Designing a minibinder against a TrkA-N domain protein

The target is a TrkA-N domain protein from Natronomonas.

Target sequence: MSDHIIIVGGGRVGRHTAVELNPSRHTISVIERDAEQCENFPNHLASDVIEGDGTDLDVFEAANPALADAVLGVTNDTATNLAVCELTKELSENTRTMARIAHDGEQDYAHLGHVDNIIYPPAVAAEVAVDRITADLLSARRP

Starting binder sequence: GVREIKAKNFEEFVEIIRKIDGNESVTDEDVIEQSGGKPSPRKLMFYESDKYIFVLGPRLNKVTVYELPQ

Here is the predicted structure of the unmutated complex.
Amino acid sequence: MSDHIIIVGGGRVGRHTAVELNPSRHTISVIERDAEQCENFPNHLASDVIEGDGTDLDVFEAANPALADAVLGVTNDTATNLAVCELTKELSENTRTMARIAHDGEQDYAHLGHVDNIIYPPAVAAEVAVDRITADLLSARRP
Amino acid sequence: GVREIKAKNFEEFVEIIRKIDGNESVTDEDVIEQSGGKPSPRKLMFYESDKYIFVLGPRLNKVTVYELPQ
């Protein structure tokens, strides 16, 4: 019925992703190592947050990644994000993976079997900004 | 690019980092600090330099090397 999504990293990207995904269509697990960041989640998500290091197999396996539909490595640390994607595919070839990267270079990672999706947040933000301002300028010309 | 290299253990992982990155000053402790814990078969180890990201996979037997854009 619903997709199960594991989010590794409870910072700004991970927390906003969890909030956007939680309306009854997805179940989520969030893995965050920093106890203060764990406390930043809204109350209705609190029981979905696992405090721990997502690169530690004992912690990662607690979220049942082999049964998940997707694992998103979205910490601020590119190496951690790539490592959790590798770990996911080692445990389950069919689980989809995403890695947030800190450097513009998505084509350098596109041939990896263990990373299905790459996001570089500055590029995503730039695309959205260009789309929105160009649409806004076109609307302003059409009374 | 990306390449995969066999390793036998954590010590060989650090040797691979030193050789590929060209930085003989990298220590076991540097890698442990970045990885957030000591090596074990239940912990992925990793290290980022200016030029590369290195990941030692589970069972401590495979290193993936990601070349960073310049």

All the structures and binding effects described here are computed, and none has been measured.

The first round combines V2F/R42W/I53G. The binder's Val2 rests on target Leu112, and its Ile53 on target Thr78, Ala79 and Leu82. Its loop residue Arg42 packs against target Leu57, shares a backbone hydrogen bond with it, and forms salt bridges to Asp58 and Glu61. Do these replacements hurt predicted binding? Yes, severely. The variant has no reliable modelled position on the target. Losing a positive charge and a hydrophobic strand side chain could both matter, but the blame cannot be divided. The starting design remains the baseline, the best so far, on which each round builds.

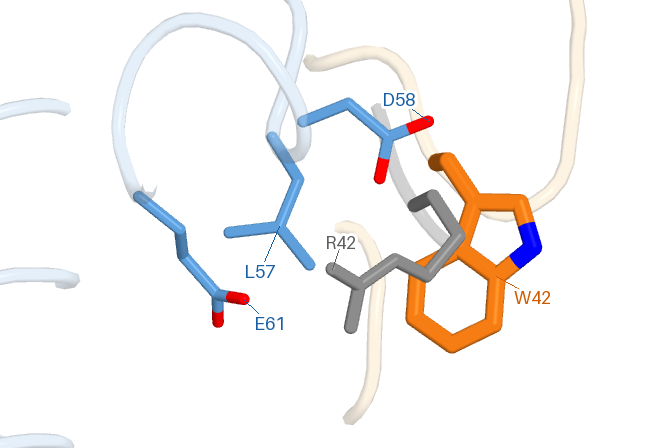
R42W beside target Leu57, Asp58 and Glu61, with the old side chain in gray, the new one in orange and target residues in blue. These views use one predicted model apiece and draw its polar contacts as dashes; the description keeps to bonds found in a majority of the models.

R42H alters only the arginine that pairs with target Asp58 and Glu61. Does it make the modelled association less stable? Yes, stability falls. His42 keeps both contacts with target Leu57 but forms neither salt bridge, and binder Phe46 slips off target Thr80. Shorter and mostly uncharged, histidine probably offers too little in exchange for those bridges.

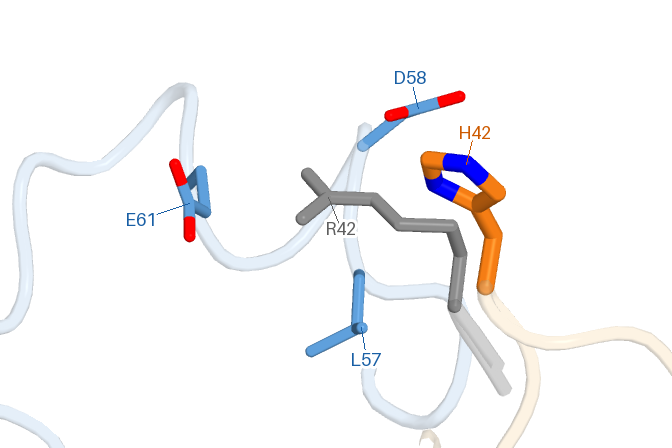
R42H with target Leu57, Asp58 and Glu61.

Next comes V2S/F46Y/Y66M. Binder Val2 touches target Leu112, and binder Phe46, on the second strand, covers target Thr55, Ala79 and Thr80. On the fourth strand, Tyr66 lies against target Leu82, Tyr109, Leu112 and His114, hydrogen bonding to Glu86 and His114. Is this variant predicted to hold on more tightly? Seemingly not; its grip loosens. Tyr46 adds a hydrogen bond to target Thr80, but Ser2 has no lasting contact and Met66 keeps only target Leu82 and Leu112. The losses may outweigh the one gain.

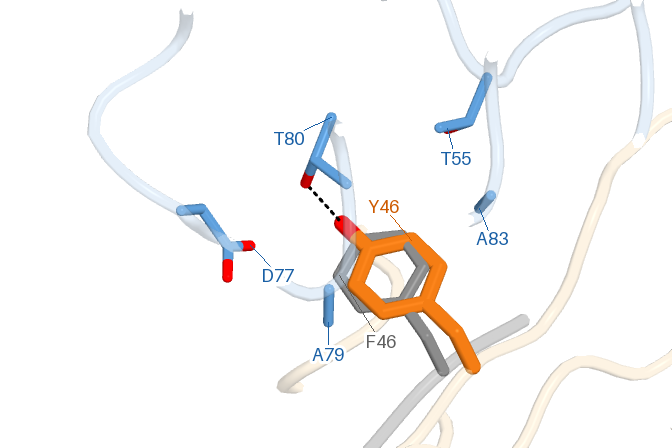
F46Y among target Thr55, Ala79 and Thr80.

F46H puts a smaller, more polar ring where the binder meets target Thr55, Ala79 and Thr80. Which direction does predicted binding move? Upward, and F46H enters the baseline. In this model His46 packs only on target Ala79, so the contacts do not explain the gain. Histidine may simply suit the polar threonines around it.

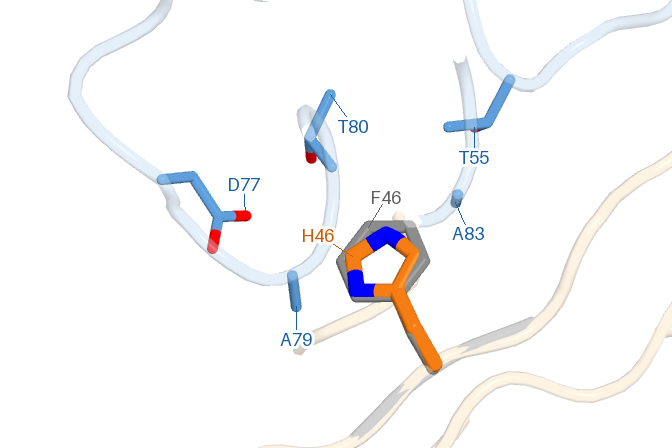
F46H among target Thr55, Ala79 and Thr80.

In G36R/P58A/Y66L, two replacements fall in binder loops, where Gly36 grazes target Asp53 and Pro58 packs on target Leu87. The third removes Tyr66, now touching target Leu82, Tyr109 and Leu112 and hydrogen bonding to His114. True or false: the variant is expected to bind less well than the baseline. True. Arg36 gains salt bridges to target Asp53 and Asp77 and a hydrogen bond to Thr80, but crowds the like-charged target Arg33. Ala58 makes only glancing contacts, Leu66 keeps only target Tyr109, and binder Arg59 loses its bridge to target Glu90. New charge pairs apparently cannot offset all this.

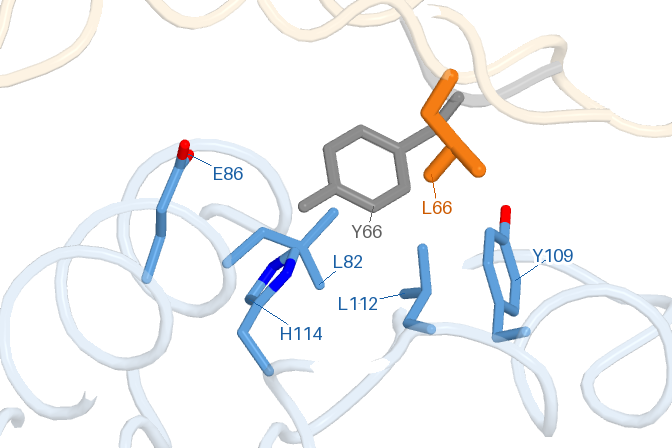
Y66L with target Leu82, Tyr109, Leu112 and His114.

Y66I changes that same tyrosine alone, with its three packing partners and its hydrogen bond to target His114. Is it deleterious to predicted binding? Yes, strongly. Ile66 still reaches target Leu82, Tyr109 and Leu112, but the hydrogen bond is gone. Methionine and leucine lacked it too, which suggests that this site wants tyrosine's broad ring and polar tip as well as hydrophobic bulk.

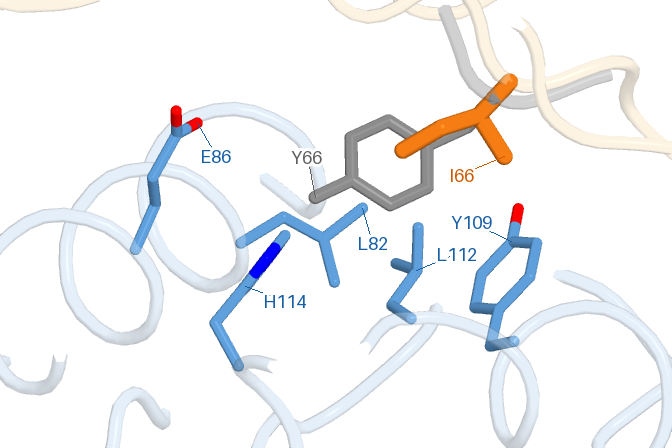
Y66I with target Leu82, Tyr109, Leu112 and His114.

R42Q puts a neutral amide in place of the binder arginine that lies on target Leu57 and bridges to Asp58 and Glu61. Does it hurt binding in the model? Yes, by a wide margin. Gln42 retains only the backbone hydrogen bond to target Leu57, although binder Lys43 picks up a salt bridge to target Asp56. Giving up both charge pairing and packing at position 42 is the likely cost.

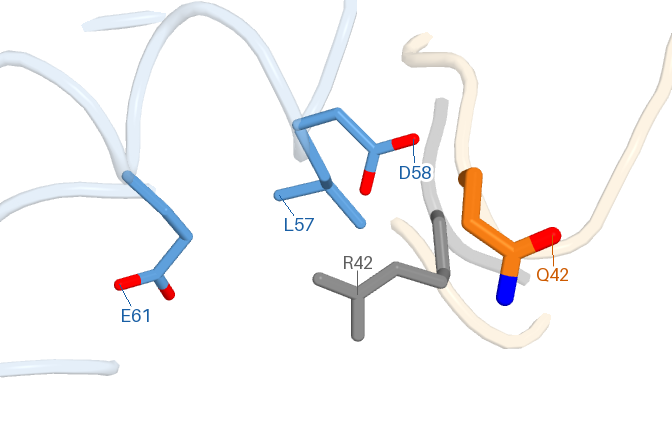
R42Q with target Leu57, Asp58 and Glu61.

The following round tries G1D/L44I/T64R. Binder Gly1 brushes target Asp108, and binder Thr64 hydrogen bonds to target Glu86. Leu44, in a binder loop, shares a backbone hydrogen bond with target Thr55 and packs on Ala83 and Leu87. Does the predicted association become less stable? Yes, it weakens. Asp1 makes no steady contact, while Ile44 keeps leucine's partners. Arg64 packs on target His114 and bridges to Glu86, but binder Lys62 loses its own bridge to that glutamate. One charge pair may merely displace another, and the cause of the decline is unclear.

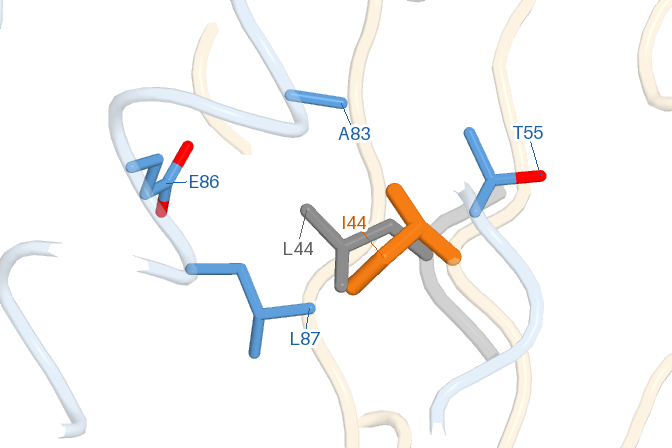
L44I with target Thr55, Ala83 and Leu87.

V55I/L56F/E67D alters the binder's third and fourth strands. Val55 sits on target Ala83, Leu56 has no regular target partner, and Glu67 just reaches target Tyr109. Does this variant hold the target more tightly in the prediction? Seemingly yes, and all three replacements join the baseline. Ile55 spans target Leu82 and Ala83, while Phe56 and Asp67 add no contacts. Elsewhere, binder Arg42, Arg59 and Leu60 gain packing on target Asp58, Leu57 and Glu90, respectively. A fuller fit against the target helix is plausible, though no single replacement can take the credit.

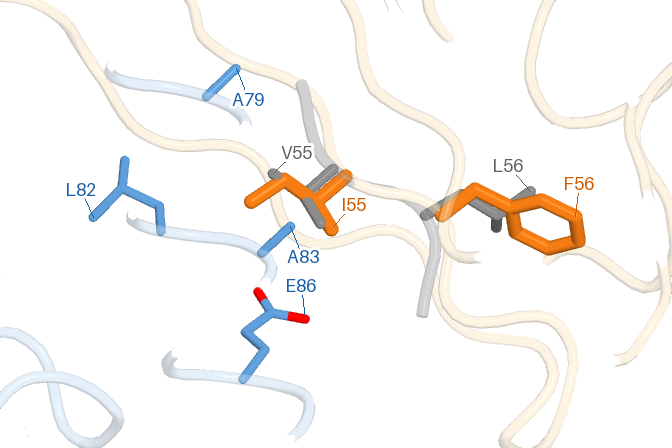
V55I/L56F with target Ala79, Leu82, Ala83 and Glu86.

R42N shortens the binder side chain that now packs on target Leu57 and Asp58 and bridges to Asp58 and Glu61. Which way does computed binding go? Downward. Asn42 keeps its contacts with target Leu57 and hydrogen bonds to Asp58, but both bridges vanish, as does the one from binder Arg59 to target Glu90. A small neutral amide seems a poor substitute on this acidic patch.

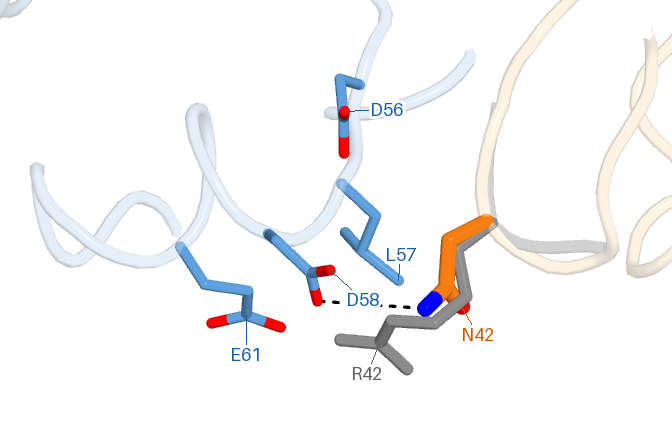
R42N with target Leu57, Asp58 and Glu61.

L44P replaces the binder leucine that packs on target Ala83 and Leu87 and bonds through its backbone to Thr55. True or false: predicted binding falls below the baseline's. True, it binds less well in the model. Pro44 merely rests on target Thr55. Proline has no backbone amide hydrogen to donate and lacks leucine's reach, which probably explains the loss of both the bond and the hydrophobic packing.

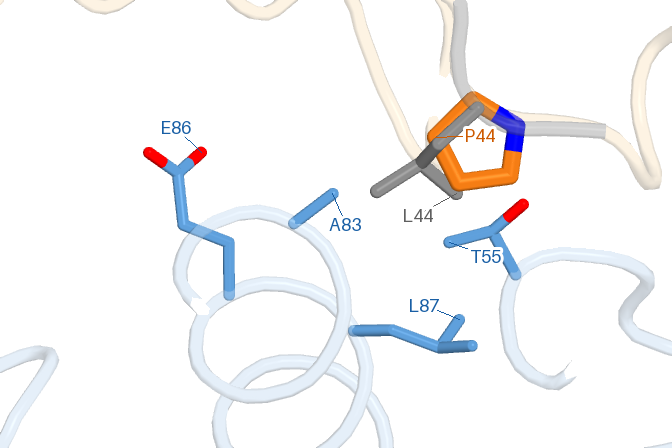
L44P with target Thr55, Ala83 and Leu87.

G57N adds a side chain on the binder's third strand, where glycine has no persistent target contact. Is it expected to be deleterious? No, it is advantageous, and the baseline takes it up. Asn57 hydrogen bonds to target Glu90. Its amide is a good donor for a carboxylate, and it appears to add this bond without sacrificing another.

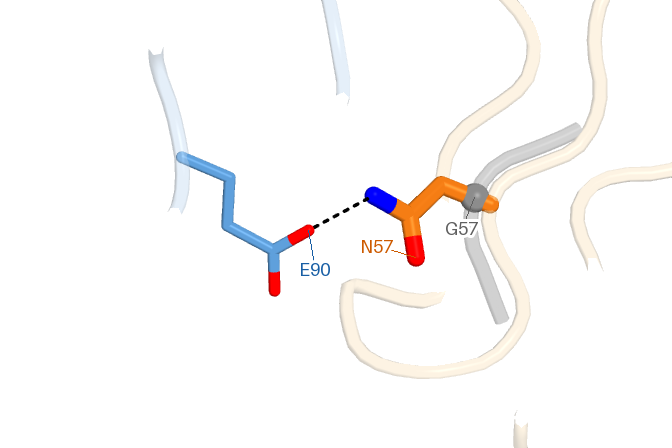
G57N with target Glu90.

P69L changes a proline near the binder's end that packs on target His103 and Tyr109. Does it hurt predicted binding? No, binding is essentially unchanged, and the baseline keeps proline. Leu69 makes no steady contact, so the packing at this tail position probably contributes little.

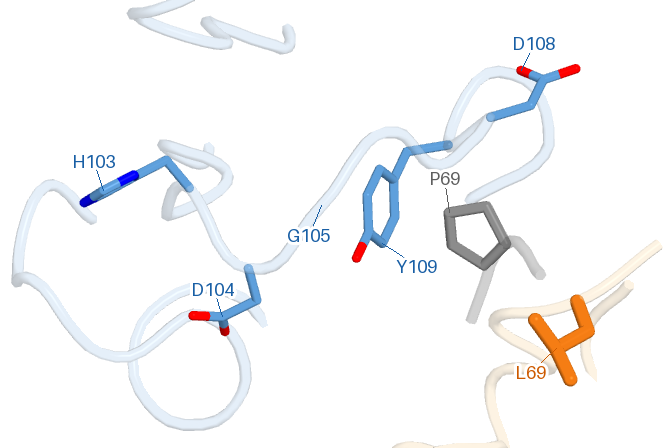
P69L with target His103 and Tyr109.

I55H puts a polar ring where the binder's isoleucine lies against target Leu82, Ala83 and Glu86. Does the modelled complex become less stable? Yes, much less. His55 keeps those neighbours and adds hydrogen bonds to target Glu86 and the backbone of Ala79. However, binder His46, Ile53 and Leu60 lose packing on target Thr80, Leu82 and Glu90, respectively. The ring may fit this largely hydrophobic spot badly enough to disturb the surrounding interface.

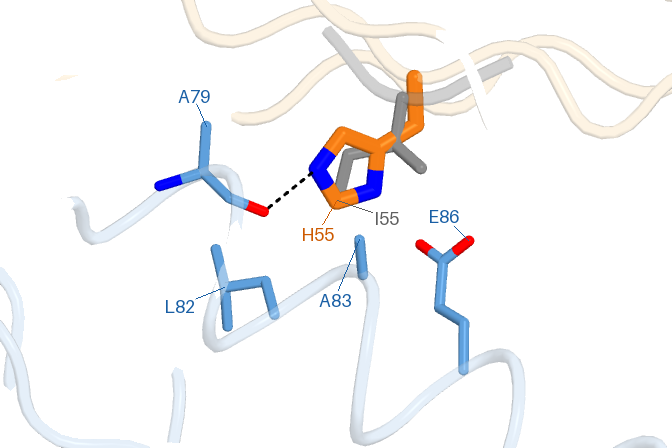
I55H with target Ala79, Leu82, Ala83 and Glu86.

R42Y brings an aromatic ring to the binder position that packs on target Leu57 and Asp58 and bridges to Asp58 and Glu61. Is the variant expected to hold on more tightly? Seemingly not; its grip stays similar, and arginine stays in the baseline. Tyr42 keeps the backbone bond and packing with target Leu57 but has no salt bridges, so those are evidently dispensable. Histidine and asparagine kept these same contacts and fared worse. Perhaps the larger ring compensates by covering the leucine better, though the contacts do not settle it.

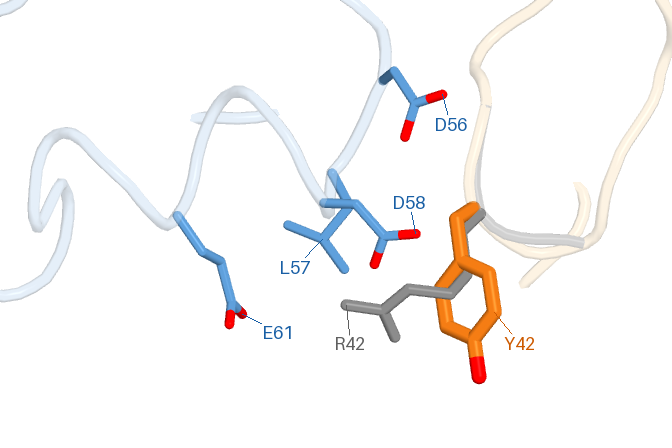
R42Y with target Leu57, Asp58 and Glu61.

Now consider E48L/L60Y/P69Y. Binder Glu48 hydrogen bonds to target His103 while sitting near the like-charged Asp77. Binder Leu60 packs on target Glu90, and binder Pro69 on target His103 and Tyr109. Which direction does predicted binding move? Steeply downward. Tyr60 still touches target Glu90, but Leu48 and Tyr69 have no stable partners, and binder Thr64 loses its bond to target Glu86. Since P69L shed the tail contacts harmlessly, the lost Glu48 bond or tyrosine's bulk may matter more, but neither is tested alone.

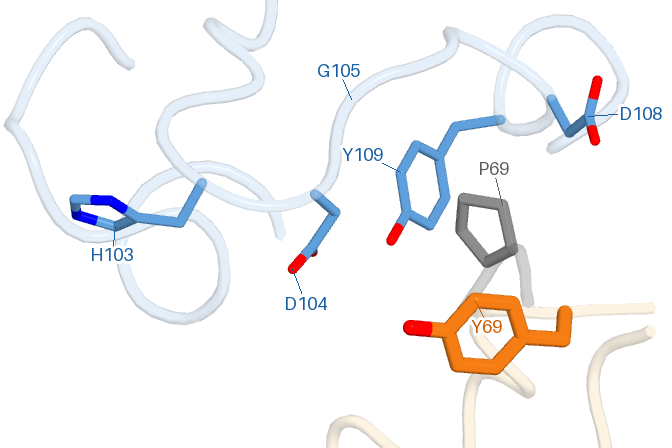
P69Y with target His103 and Tyr109.

R59E reverses the charge of a binder loop residue that packs on target Leu57 and bridges to Glu90. True or false: the variant is predicted to bind less well than the baseline. True. Glu59 only skims target Leu57, and although binder Lys62 takes over a bridge to Glu90, it does not make up the difference. An added negative charge is probably unwelcome on this acidic surface.

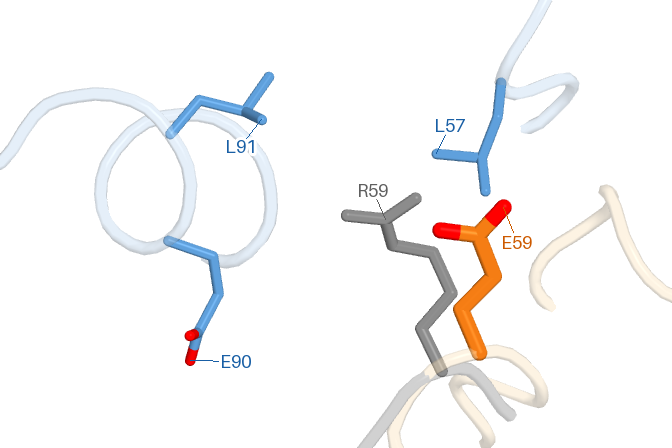
R59E with target Leu57, Glu90 and Leu91.

K43Y/H46N/L68F affects two binder loops and the second strand. Lys43 bridges to target Asp53 and hydrogen bonds to Thr55. His46 by now packs on target Ala79 and Thr80 and hydrogen bonds to the latter, while Leu68 lightly brushes target His103 and Tyr109. Is the combination deleterious to computed binding? Yes, heavily. Tyr43 packs on target Asp56, Asn46 keeps only target Ala79, and Phe68 settles on target His103. The new packing probably cannot repay a salt bridge and two hydrogen bonds, though the individual shares are unknown.

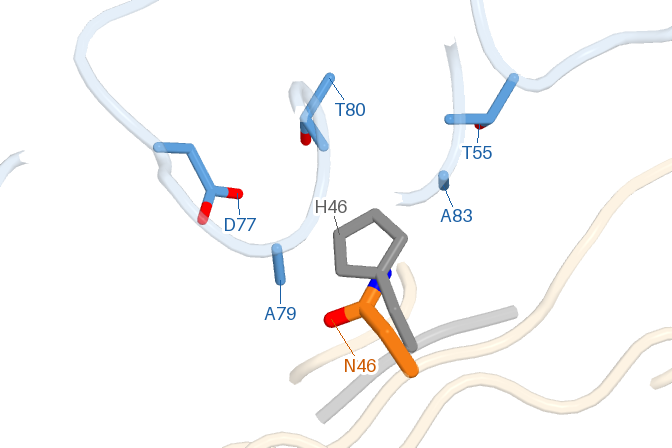
H46N among target Thr55, Ala79 and Thr80.

The best design overall is the baseline carrying F46H/V55I/L56F/G57N/E67D. It has a confidently modelled interface and is predicted to bind far better than the starting design.

Final binder sequence: GVREIKAKNFEEFVEIIRKIDGNESVTDEDVIEQSGGKPSPRKLMHYESDKYIFIFNPRLNKVTVYDLPQ

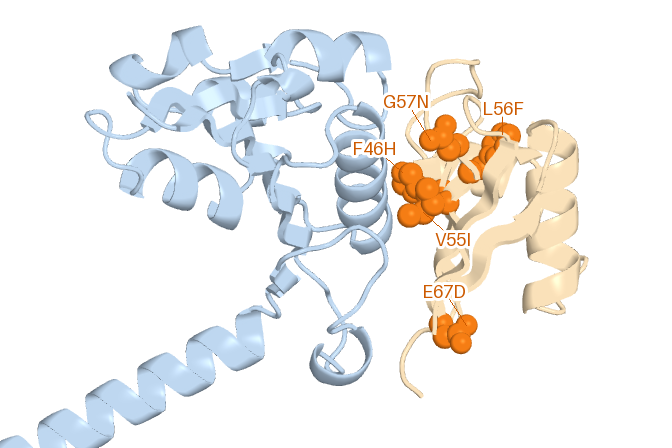
The whole final complex, with the target in pale blue, the binder in pale orange and the side chains that differ from the start as orange spheres.

The predictions favor a binder with a hydrophobic center and polar or positive groups around it. Binder Leu44, Ile53 and Ile55 cover the target helix from Thr78 to Leu87, with Leu44 also bonding through its backbone to target Thr55. Position 66 favors tyrosine, which packs on target Leu82 and Leu112 and, in the final model, hydrogen bonds to Glu86. Position 46 prefers histidine to phenylalanine beside target Ala79 and Thr80.

Around that center, the models favor arginine or tyrosine at binder position 42 against target Leu57, and Asn57 and Arg59 facing target Glu90. Binder Lys43 and Glu48 seem worth keeping, though they were changed only in combinations, while position 69 tolerates leucine. The predictions argue against histidine or an amide at 42, proline at 44, histidine at 55, an acid at 59 and an aliphatic side chain at 66. They also suggest that an extra hydrogen bond or salt bridge is of little use when it costs the packing around it.